A nanobody against spinach ferredoxin–NADP reductase

A patch of beta strands and neighboring loops forms the surface this nanobody covers on the FAD-binding domain of spinach chloroplast ferredoxin–NADP reductase. All structures and outcomes here are model predictions, not experimental results.

Target sequence: KTPYVGRCLLNTKITGDDAPGETWHMVFSHEGEIPYREGQSVGVIPDGEDKNGKPHKLRLYSIASSALGDFGDAKSVSLCVKRLIYTNDAGETIKGVCSNFLCDLKPGAEVKLTGPVGKEMLM

Starting nanobody: EVQLVESGGGLVQPGGSLRLSCAASGFTDGINILSWVRQAPGKGLEWVATIVSNNGNIDYVDSVKGRFTISRDNAKKSLYLQMNSLRAEDTAVYYCAKIIIYSPNNRRGYRGQGTLVTVSS

Predicted starting complex, target first:
Amino acid sequence: KTPYVGRCLLNTKITGDDAPGETWHMVFSHEGEIPYREGQSVGVIPDGEDKNGKPHKLRLYSIASSALGDFGDAKSVSLCVKRLIYTNDAGETIKGVCSNFLCDLKPGAEVKLTGPVGKEMLM
Amino acid sequence: EVQLVESGGGLVQPGGSLRLSCAASGFTDGINILSWVRQAPGKGLEWVATIVSNNGNIDYVDSVKGRFTISRDNAKKSLYLQMNSLRAEDTAVYYCAKIIIYSPNNRRGYRGQGTLVTVSS
């Protein structure tokens, strides 16, 4: 269950300036190593460690692209991710670990991907 | 029905300029993410520049910032890439790409045939 190390090809905010939050469309290379079908999910492992010094747990994200990928060559996978940010009762800004990791990725950056998983795996 | 046709590639000396064009339809429905991507010989696809239809966001890969300008002309349904101060490492086949987001679960990606840019003495 070793993650594939993909590369961010594109990451762009698609929500308008008047939206209550941010949603980002991102495309990652997989070079044929994650052959998915529509409706499946991938796991993402954020960089860094949790508060206990252990690797972050993966988070599952629904795949946003068709099986051919956004560039039509079956070598990429796209996600649509809402940046999770809220203010707690103490007035502190809290950021979701994986969603913010993903929304902060720049093209060229590496990303650890697992899967695919989901109903389309039964082929 | 979506067709993307690139043009404007060619041979140019380092320091030169080229302007790539892409005849692209479908600017009216959904969110359109319009991009130039390139593929150097023996390499994978590299993203170059993007313009997003609904919010106007423009972004570039760091290696081309200040040298390349992405633009669009809605009346002509065209996407452009003005490439200045070209370098040998810019040599690649350049593709116009379009990602149309109709709904959270209905997205389509399209890529043209590409146009070759060769930067060489």
């Amino acid at each position: 269950k070793t993650p594939y190390v993909g590369r961010c090809l594109l990451n762009t905010k698609i929500t308008g300036d008047d939206a209550p939050g941010e949603t980002w469309h991102m495309v990652f290379s997989h070079e044929g190593e994650i052959p998915y079908r529509e409706g499946q999910s991938v796991g993402v492992i954020p960089d860094g460690e949790d508060k206990n010094g252990k690797p972050h747990k993966l988070r599952l994200y629904s795949i946003a692209s068709s099986a051919l990928g956004d560039f039509g060559d079956a070598k990429s996978v796209s996600l649509c991710v809402k940046r999770l940010i809220y203010t707690n009762d103490a007035g502190e800004t809290i950021k979701g670990v994986c969603s913010n990791f993903l929304c902060d990725l720049k093209p060229g950056a590496e990303v650890k991907l697992t899967g695919p998983v989901g109903k389309e795996m039964l082929m | 029905e979506v067709q993307l046709v690139e043009s404007g590639g060619g041979l140019v000396q380092p320091g030169g300029s080229l302007r790539l064009s892409c005849a692209a339809s479908g600017f009216t429905d959904g969110i359109n993410i319009l991009s130039w991507v390139r593929q150097a010989p023996g390499k994978g696809l590299e993203w170059v520049a993007t313009i997003v239809s609904n919010n106007g966001n423009i972004d570039y890969v760091d290696s081309v910032k200040g040298r390349f300008t992405i633009s669009r002309d809605n009346a002509k349904k065209s996407l452009y890439l003005q490439m200045n101060s070209l370098r040998a490492e810019d040599t690649a086949v350049y593709y116009c790409a379009k990602i149309i987001i109709y709904s959270p679960n209905n997205r389509r990606g399209y890529r043209g045939q590409g146009t070759l840019v060769t930067v060489s003495s």

Numbering is sequential along each chain, not an antibody scheme. Each candidate makes replacements in the incumbent, the best binder so far.

Does Ile33Asn/Gly109His, in the binder's CDR1 and CDR3 loops, improve on the start?

Prediction: It scores far below the start, which remains the incumbent. Ile33 rests against target Thr12, Ile14 and His25, while Gly109 grazes target Asp70. Polar asparagine may suit the first patch poorly, but the candidate has no reliable pose to inspect.

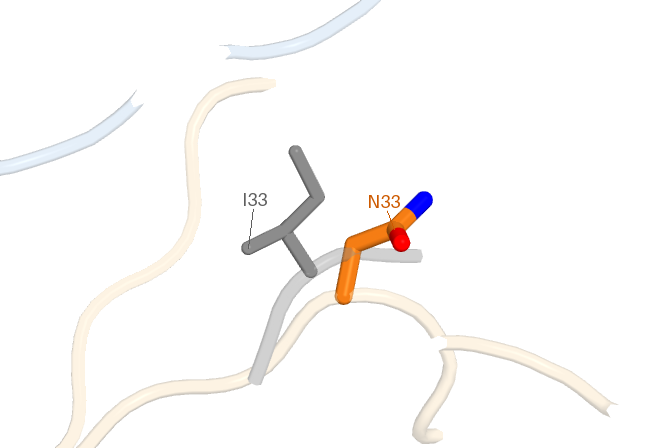
Ile33Asn, with the old binder overlaid on the new pose, the old side chain gray and the new orange; target residues, blue in close-ups, are too distant to appear. Each close-up shows one of several predicted models, with close polar atoms joined by dashes; the description keeps to bonds found in a majority of the models.

What follows from Ile99Asp/Ile101Val in CDR3?

Prediction: The modelled interaction gets much weaker. Both isoleucines lie against target His25, with Ile99 also meeting target Asp70 and Ile101 target Ile14. Aspartate might repel Asp70, though the new placement is uncertain.

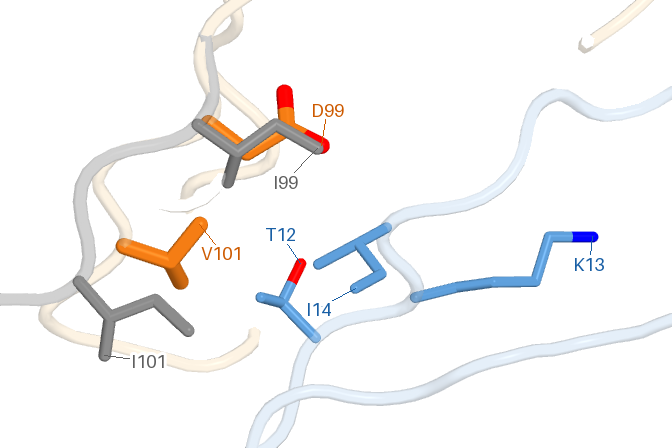
Ile99Asp/Ile101Val, overlaid on the new pose, with target Thr12, Lys13 and Ile14.

How do the aromatic rings of Ile33Phe/Arg107Tyr fare?

Prediction: The pair is computed to be strongly unfavorable. In the incumbent, CDR3's Arg107 hydrogen-bonds to target His25 and touches Ala64 and Cys80. Phenylalanine may crowd the site Ile33 fills, but no dependable pose confirms this.

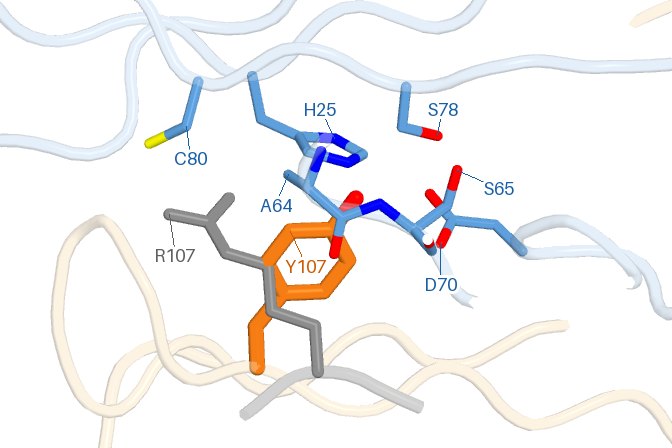
Arg107Tyr with target His25, Ala64, Asp70 and Cys80.

What about Ser35Val/Gly109His?

Prediction: It scores about level with the incumbent, which stays. Either side chain at CDR1 position 35 only brushes target Leu10. His109 gains a hydrogen bond to the target's Gly69 backbone, while binder Asn57 loses its own to target Lys13. Histidine being tolerated here casts suspicion on Ile33Asn in the earlier pairing.

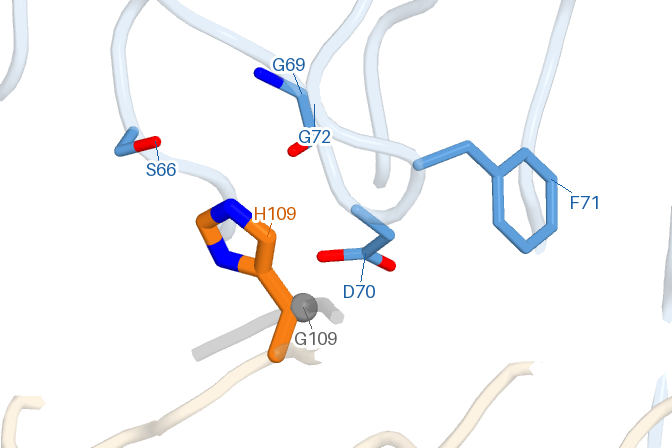
Gly109His with target Gly69, Asp70 and Phe71.

Does Ile99His/Arg107Tyr change the picture?

Prediction: The modelled interaction is essentially unchanged. His99 keeps isoleucine's neighbors, reaches target Phe71 and hydrogen-bonds to Asp70. Tyr107 trades arginine's contacts for a bond from its backbone to target Ser66, so gains and losses may cancel.

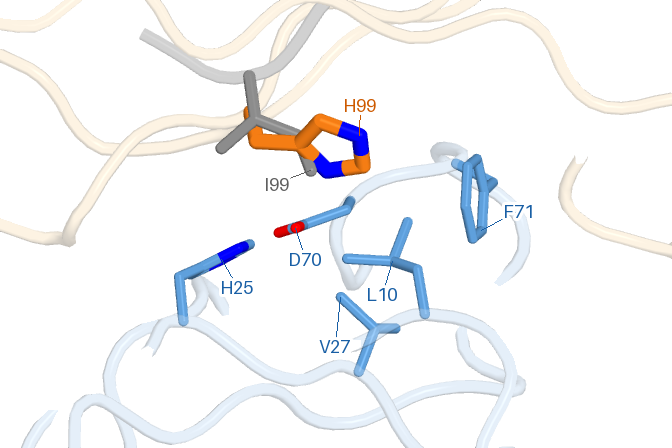
Ile99His with target His25, Asp70 and Phe71.

In CDR2, what does Val52Leu/Asn57His do?

Prediction: It is computed to be neutral. The longer leucine only skims target Thr12, where valine sits snugly, and position 57 switches its hydrogen bond from the target's Lys13 backbone to Asp17.

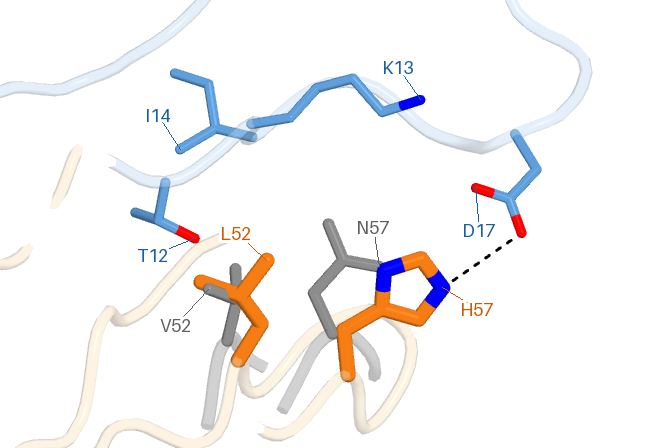
Val52Leu/Asn57His with target Thr12, Lys13, Ile14 and Asp17.

And if Asn54Gly/Asn55Ser shortens two CDR2 side chains?

Prediction: The candidate roughly ties the incumbent. Hydrogen bonds from the asparagines to the target backbone at Lys13, Ile14 and Thr15 disappear. They seem to add little, perhaps because water can take their place.

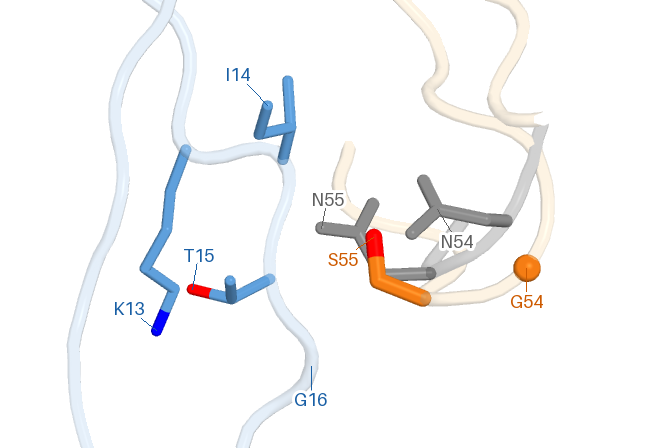
Asn54Gly/Asn55Ser with target Lys13 through Gly16.

What happens when Ile99Lys/Gly109Asp adds opposite charges to CDR3?

Prediction: The modelled interaction holds about steady. Lys99 preserves the packing against target His25 and Asp70 and forms a salt bridge with the latter. Asp109, however, puts a negative charge near that same aspartate, possibly offsetting the attraction.

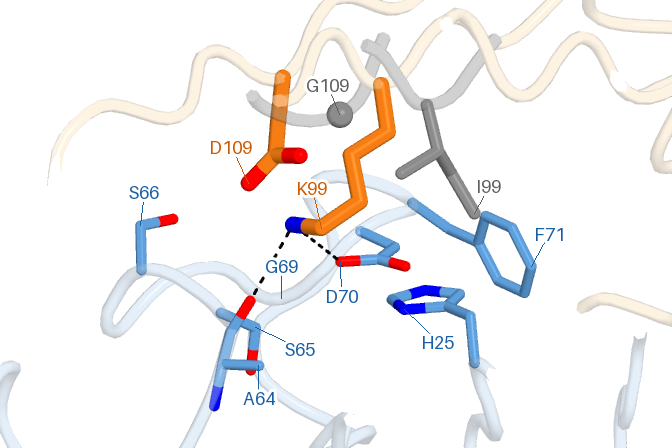
Ile99Lys/Gly109Asp with target His25, Ala64 and Asp70.

How does Asn105Thr/Asn106Arg, midway along CDR3, compare?

Prediction: It scores slightly above the start and becomes the incumbent. Neither position holds a lasting target contact before or after, so the effect is probably indirect. Binder Arg108 gains a salt bridge to target Glu38 and binder Tyr110 a backbone hydrogen bond with target Asp70, while Arg107 loses its bond to target His25.

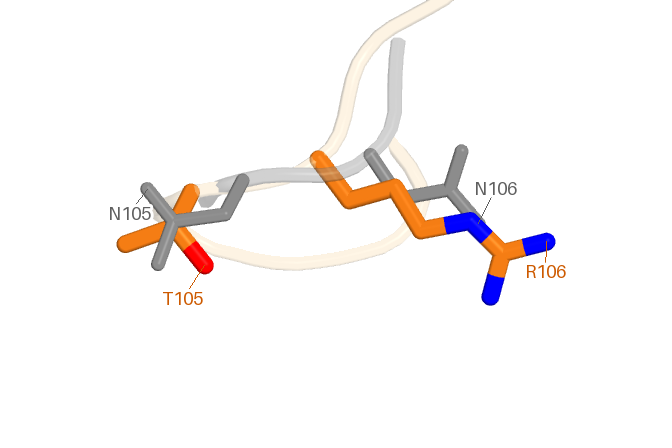
Asn105Thr/Asn106Arg, with no target residue near enough to draw.

Where does Arg107Met/Tyr110Glu lead?

Prediction: The modelled interaction gets weaker. Methionine still finds packing, against target His25, Ala64 and Ser65, but Glu110 loses the backbone bond to target Asp70. Salt bridges from binder Arg108 and Arg111 to target Glu38 and Asp73 also go. A more negative loop may be a poor match for this acidic region.

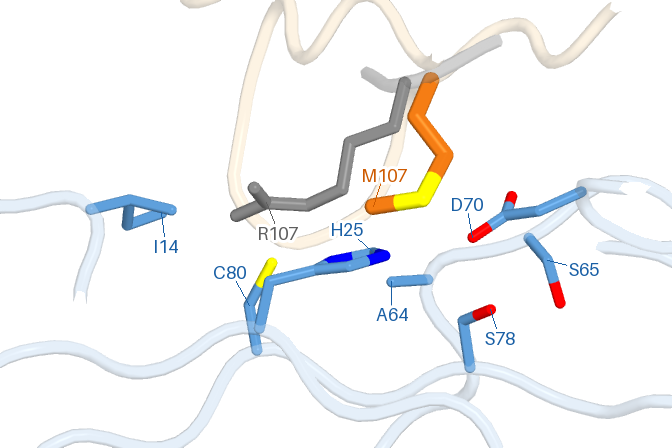
Arg107Met with target His25, Ala64 and Ser65.

What comes of exchanging two isoleucines for polar residues in Ile33Thr/Ile99Asn?

Prediction: The pair is computed to be favorable and is carried forward. The binder shifts, and Thr33 gives up isoleucine's contacts. Asn99 leaves target Asp70 to settle against Leu10, Thr12 and His25, hydrogen-bonding to Thr12 and the His25 backbone. Binder Leu45, Trp47 and Ala97 newly meet target Leu9, Gly108 and Leu10, respectively. The new seating may explain the gain, but neither replacement can be credited alone.

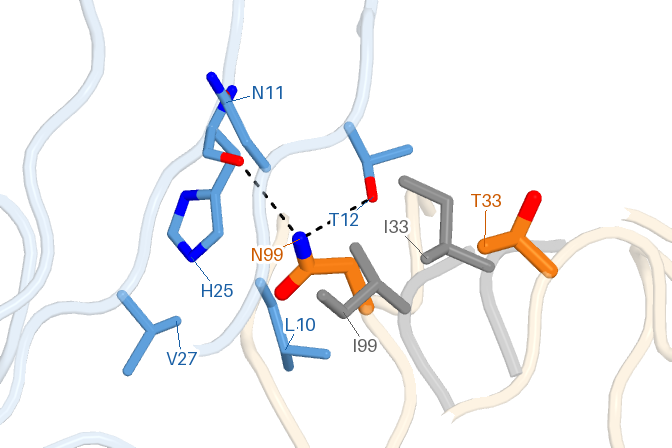
Ile33Thr/Ile99Asn, overlaid on the new pose, with target Leu10, Thr12 and His25.

Does Arg108Asn/Gly109Gln suit this incumbent?

Prediction: It scores far below it. Both original residues now hydrogen-bond with target Asp70, Gly109 through its backbone. Losing arginine's reach and glycine's flexibility could disrupt that arrangement, although the candidate cannot be placed with confidence.

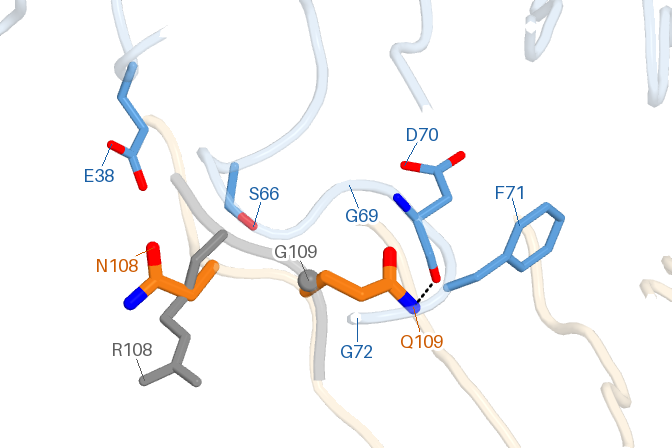
Arg108Asn/Gly109Gln, overlaid on the new pose, with target Glu38, Asp70 and Phe71.

What is the effect of Thr33Ile/Arg107Ser?

Prediction: It is computed to be unfavorable. In a different pose, Ile33 regains target Thr12, Ile14 and His25. Ser107 hydrogen-bonds to target His25 and Ala64 but lacks arginine's packing against Ile14, His25 and Cys80. Restored contacts need not improve a design when the whole binder moves.

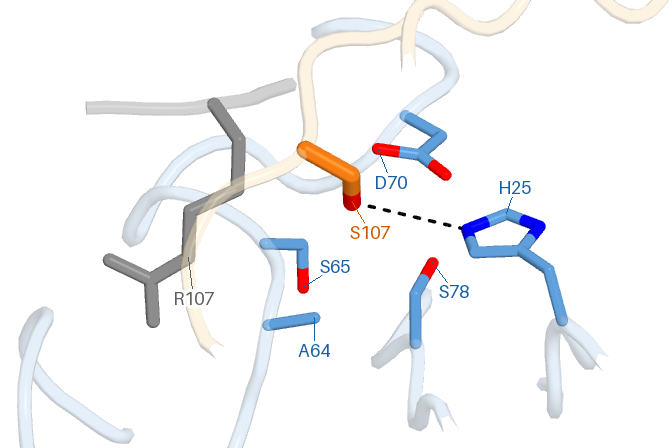
Arg107Ser, overlaid on the new pose, with target His25, Ala64 and Asp70.

How about Asn99Ile/Arg107Ser?

Prediction: This one scores on a par with the incumbent and is not kept. The pose shifts, returning Ile99 to target His25 and Asp70, while Ser107 exchanges arginine's packing for hydrogen bonds to target Ala64 and Asp70. Arginine thus appears dispensable in some combinations.

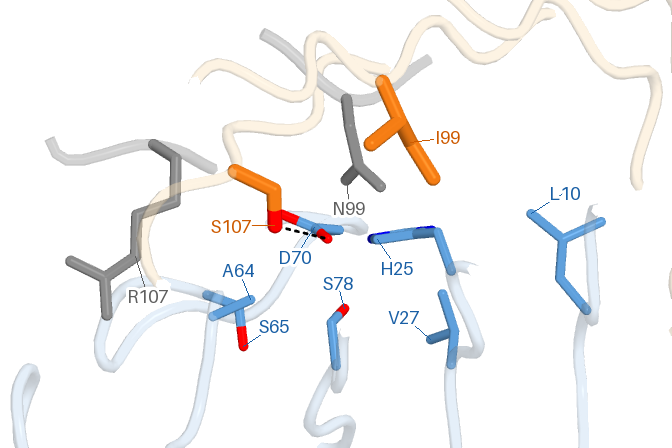
Asn99Ile/Arg107Ser, overlaid on the new pose, with target His25, Ala64 and Asp70.

What does Pro104Asp/Arg107Ser bring?

Prediction: The modelled interaction weakens. Ser107 again bonds to target Ala64 and Asp70, and the binder slides, losing the recently gained contacts of Leu45, Trp47 and Ala97. Position 104 in CDR3 hardly meets the target either way, so its contacts explain little; proline's stiffness may matter.

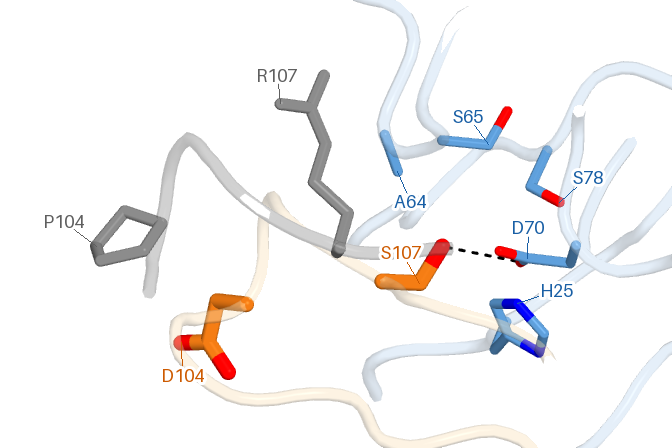
Pro104Asp/Arg107Ser, overlaid on the new pose, with target His25, Ala64 and Asp70.

How does Asn99Ile/Ile101Val fare?

Prediction: It scores above the incumbent and takes its place. Ile99 keeps asparagine's packing against target Leu10, Thr12 and His25 without the hydrogen bonds, and the smaller Val101 still touches target Ile14. A nonpolar fit beside Leu10 may help, though the two replacements are not tested singly.

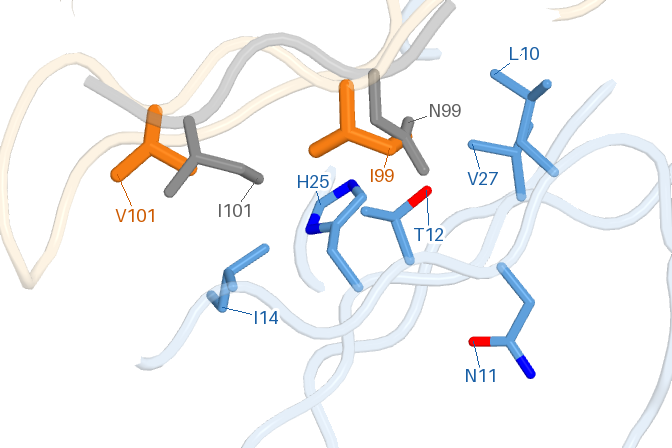
Asn99Ile/Ile101Val with target Leu10, Thr12, Ile14 and His25.

That candidate is the best overall, scoring far above the start with a confidently predicted interface. It carries Ile33Thr/Ile101Val/Asn105Thr/Asn106Arg, with position 99 back at isoleucine.

Final nanobody: EVQLVESGGGLVQPGGSLRLSCAASGFTDGINTLSWVRQAPGKGLEWVATIVSNNGNIDYVDSVKGRFTISRDNAKKSLYLQMNSLRAEDTAVYYCAKIIVYSPTRRRGYRGQGTLVTVSS

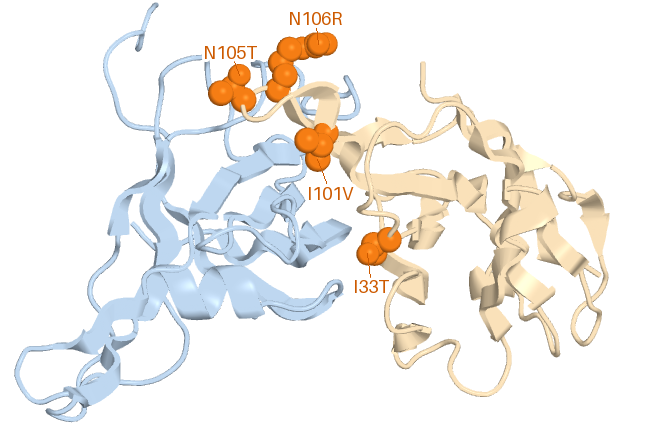
The final complex, target pale blue and binder pale orange, with side chains that differ from the start as orange spheres.

The predictions favor a mostly nonpolar cover for the target's strands and adjoining loops. Binder Ala97 and Ile99 meet target Leu10, with Ile99 extending to Thr12 and His25, and binder Ile31 and Val101 flank target Ile14. From the framework, Leu45 and Arg111 rest on target Phe71, and Trp47 on target Pro107 and Gly108. In CDR3, Arg107 lays its long side chain across target Ile14, His25 and Cys80, while Arg108 and Gly109 hydrogen-bond with target Asp70. Small threonine is preferred at binder position 33 in this setting, and the CDR2 replacements tried make little difference.

The predictions disfavor asparagine or phenylalanine at binder position 33, acidic residues at 99, 104 or 110, and replacing Arg108 and Gly109 together. Each warning rests on paired replacements, so it applies most firmly to the combination tried.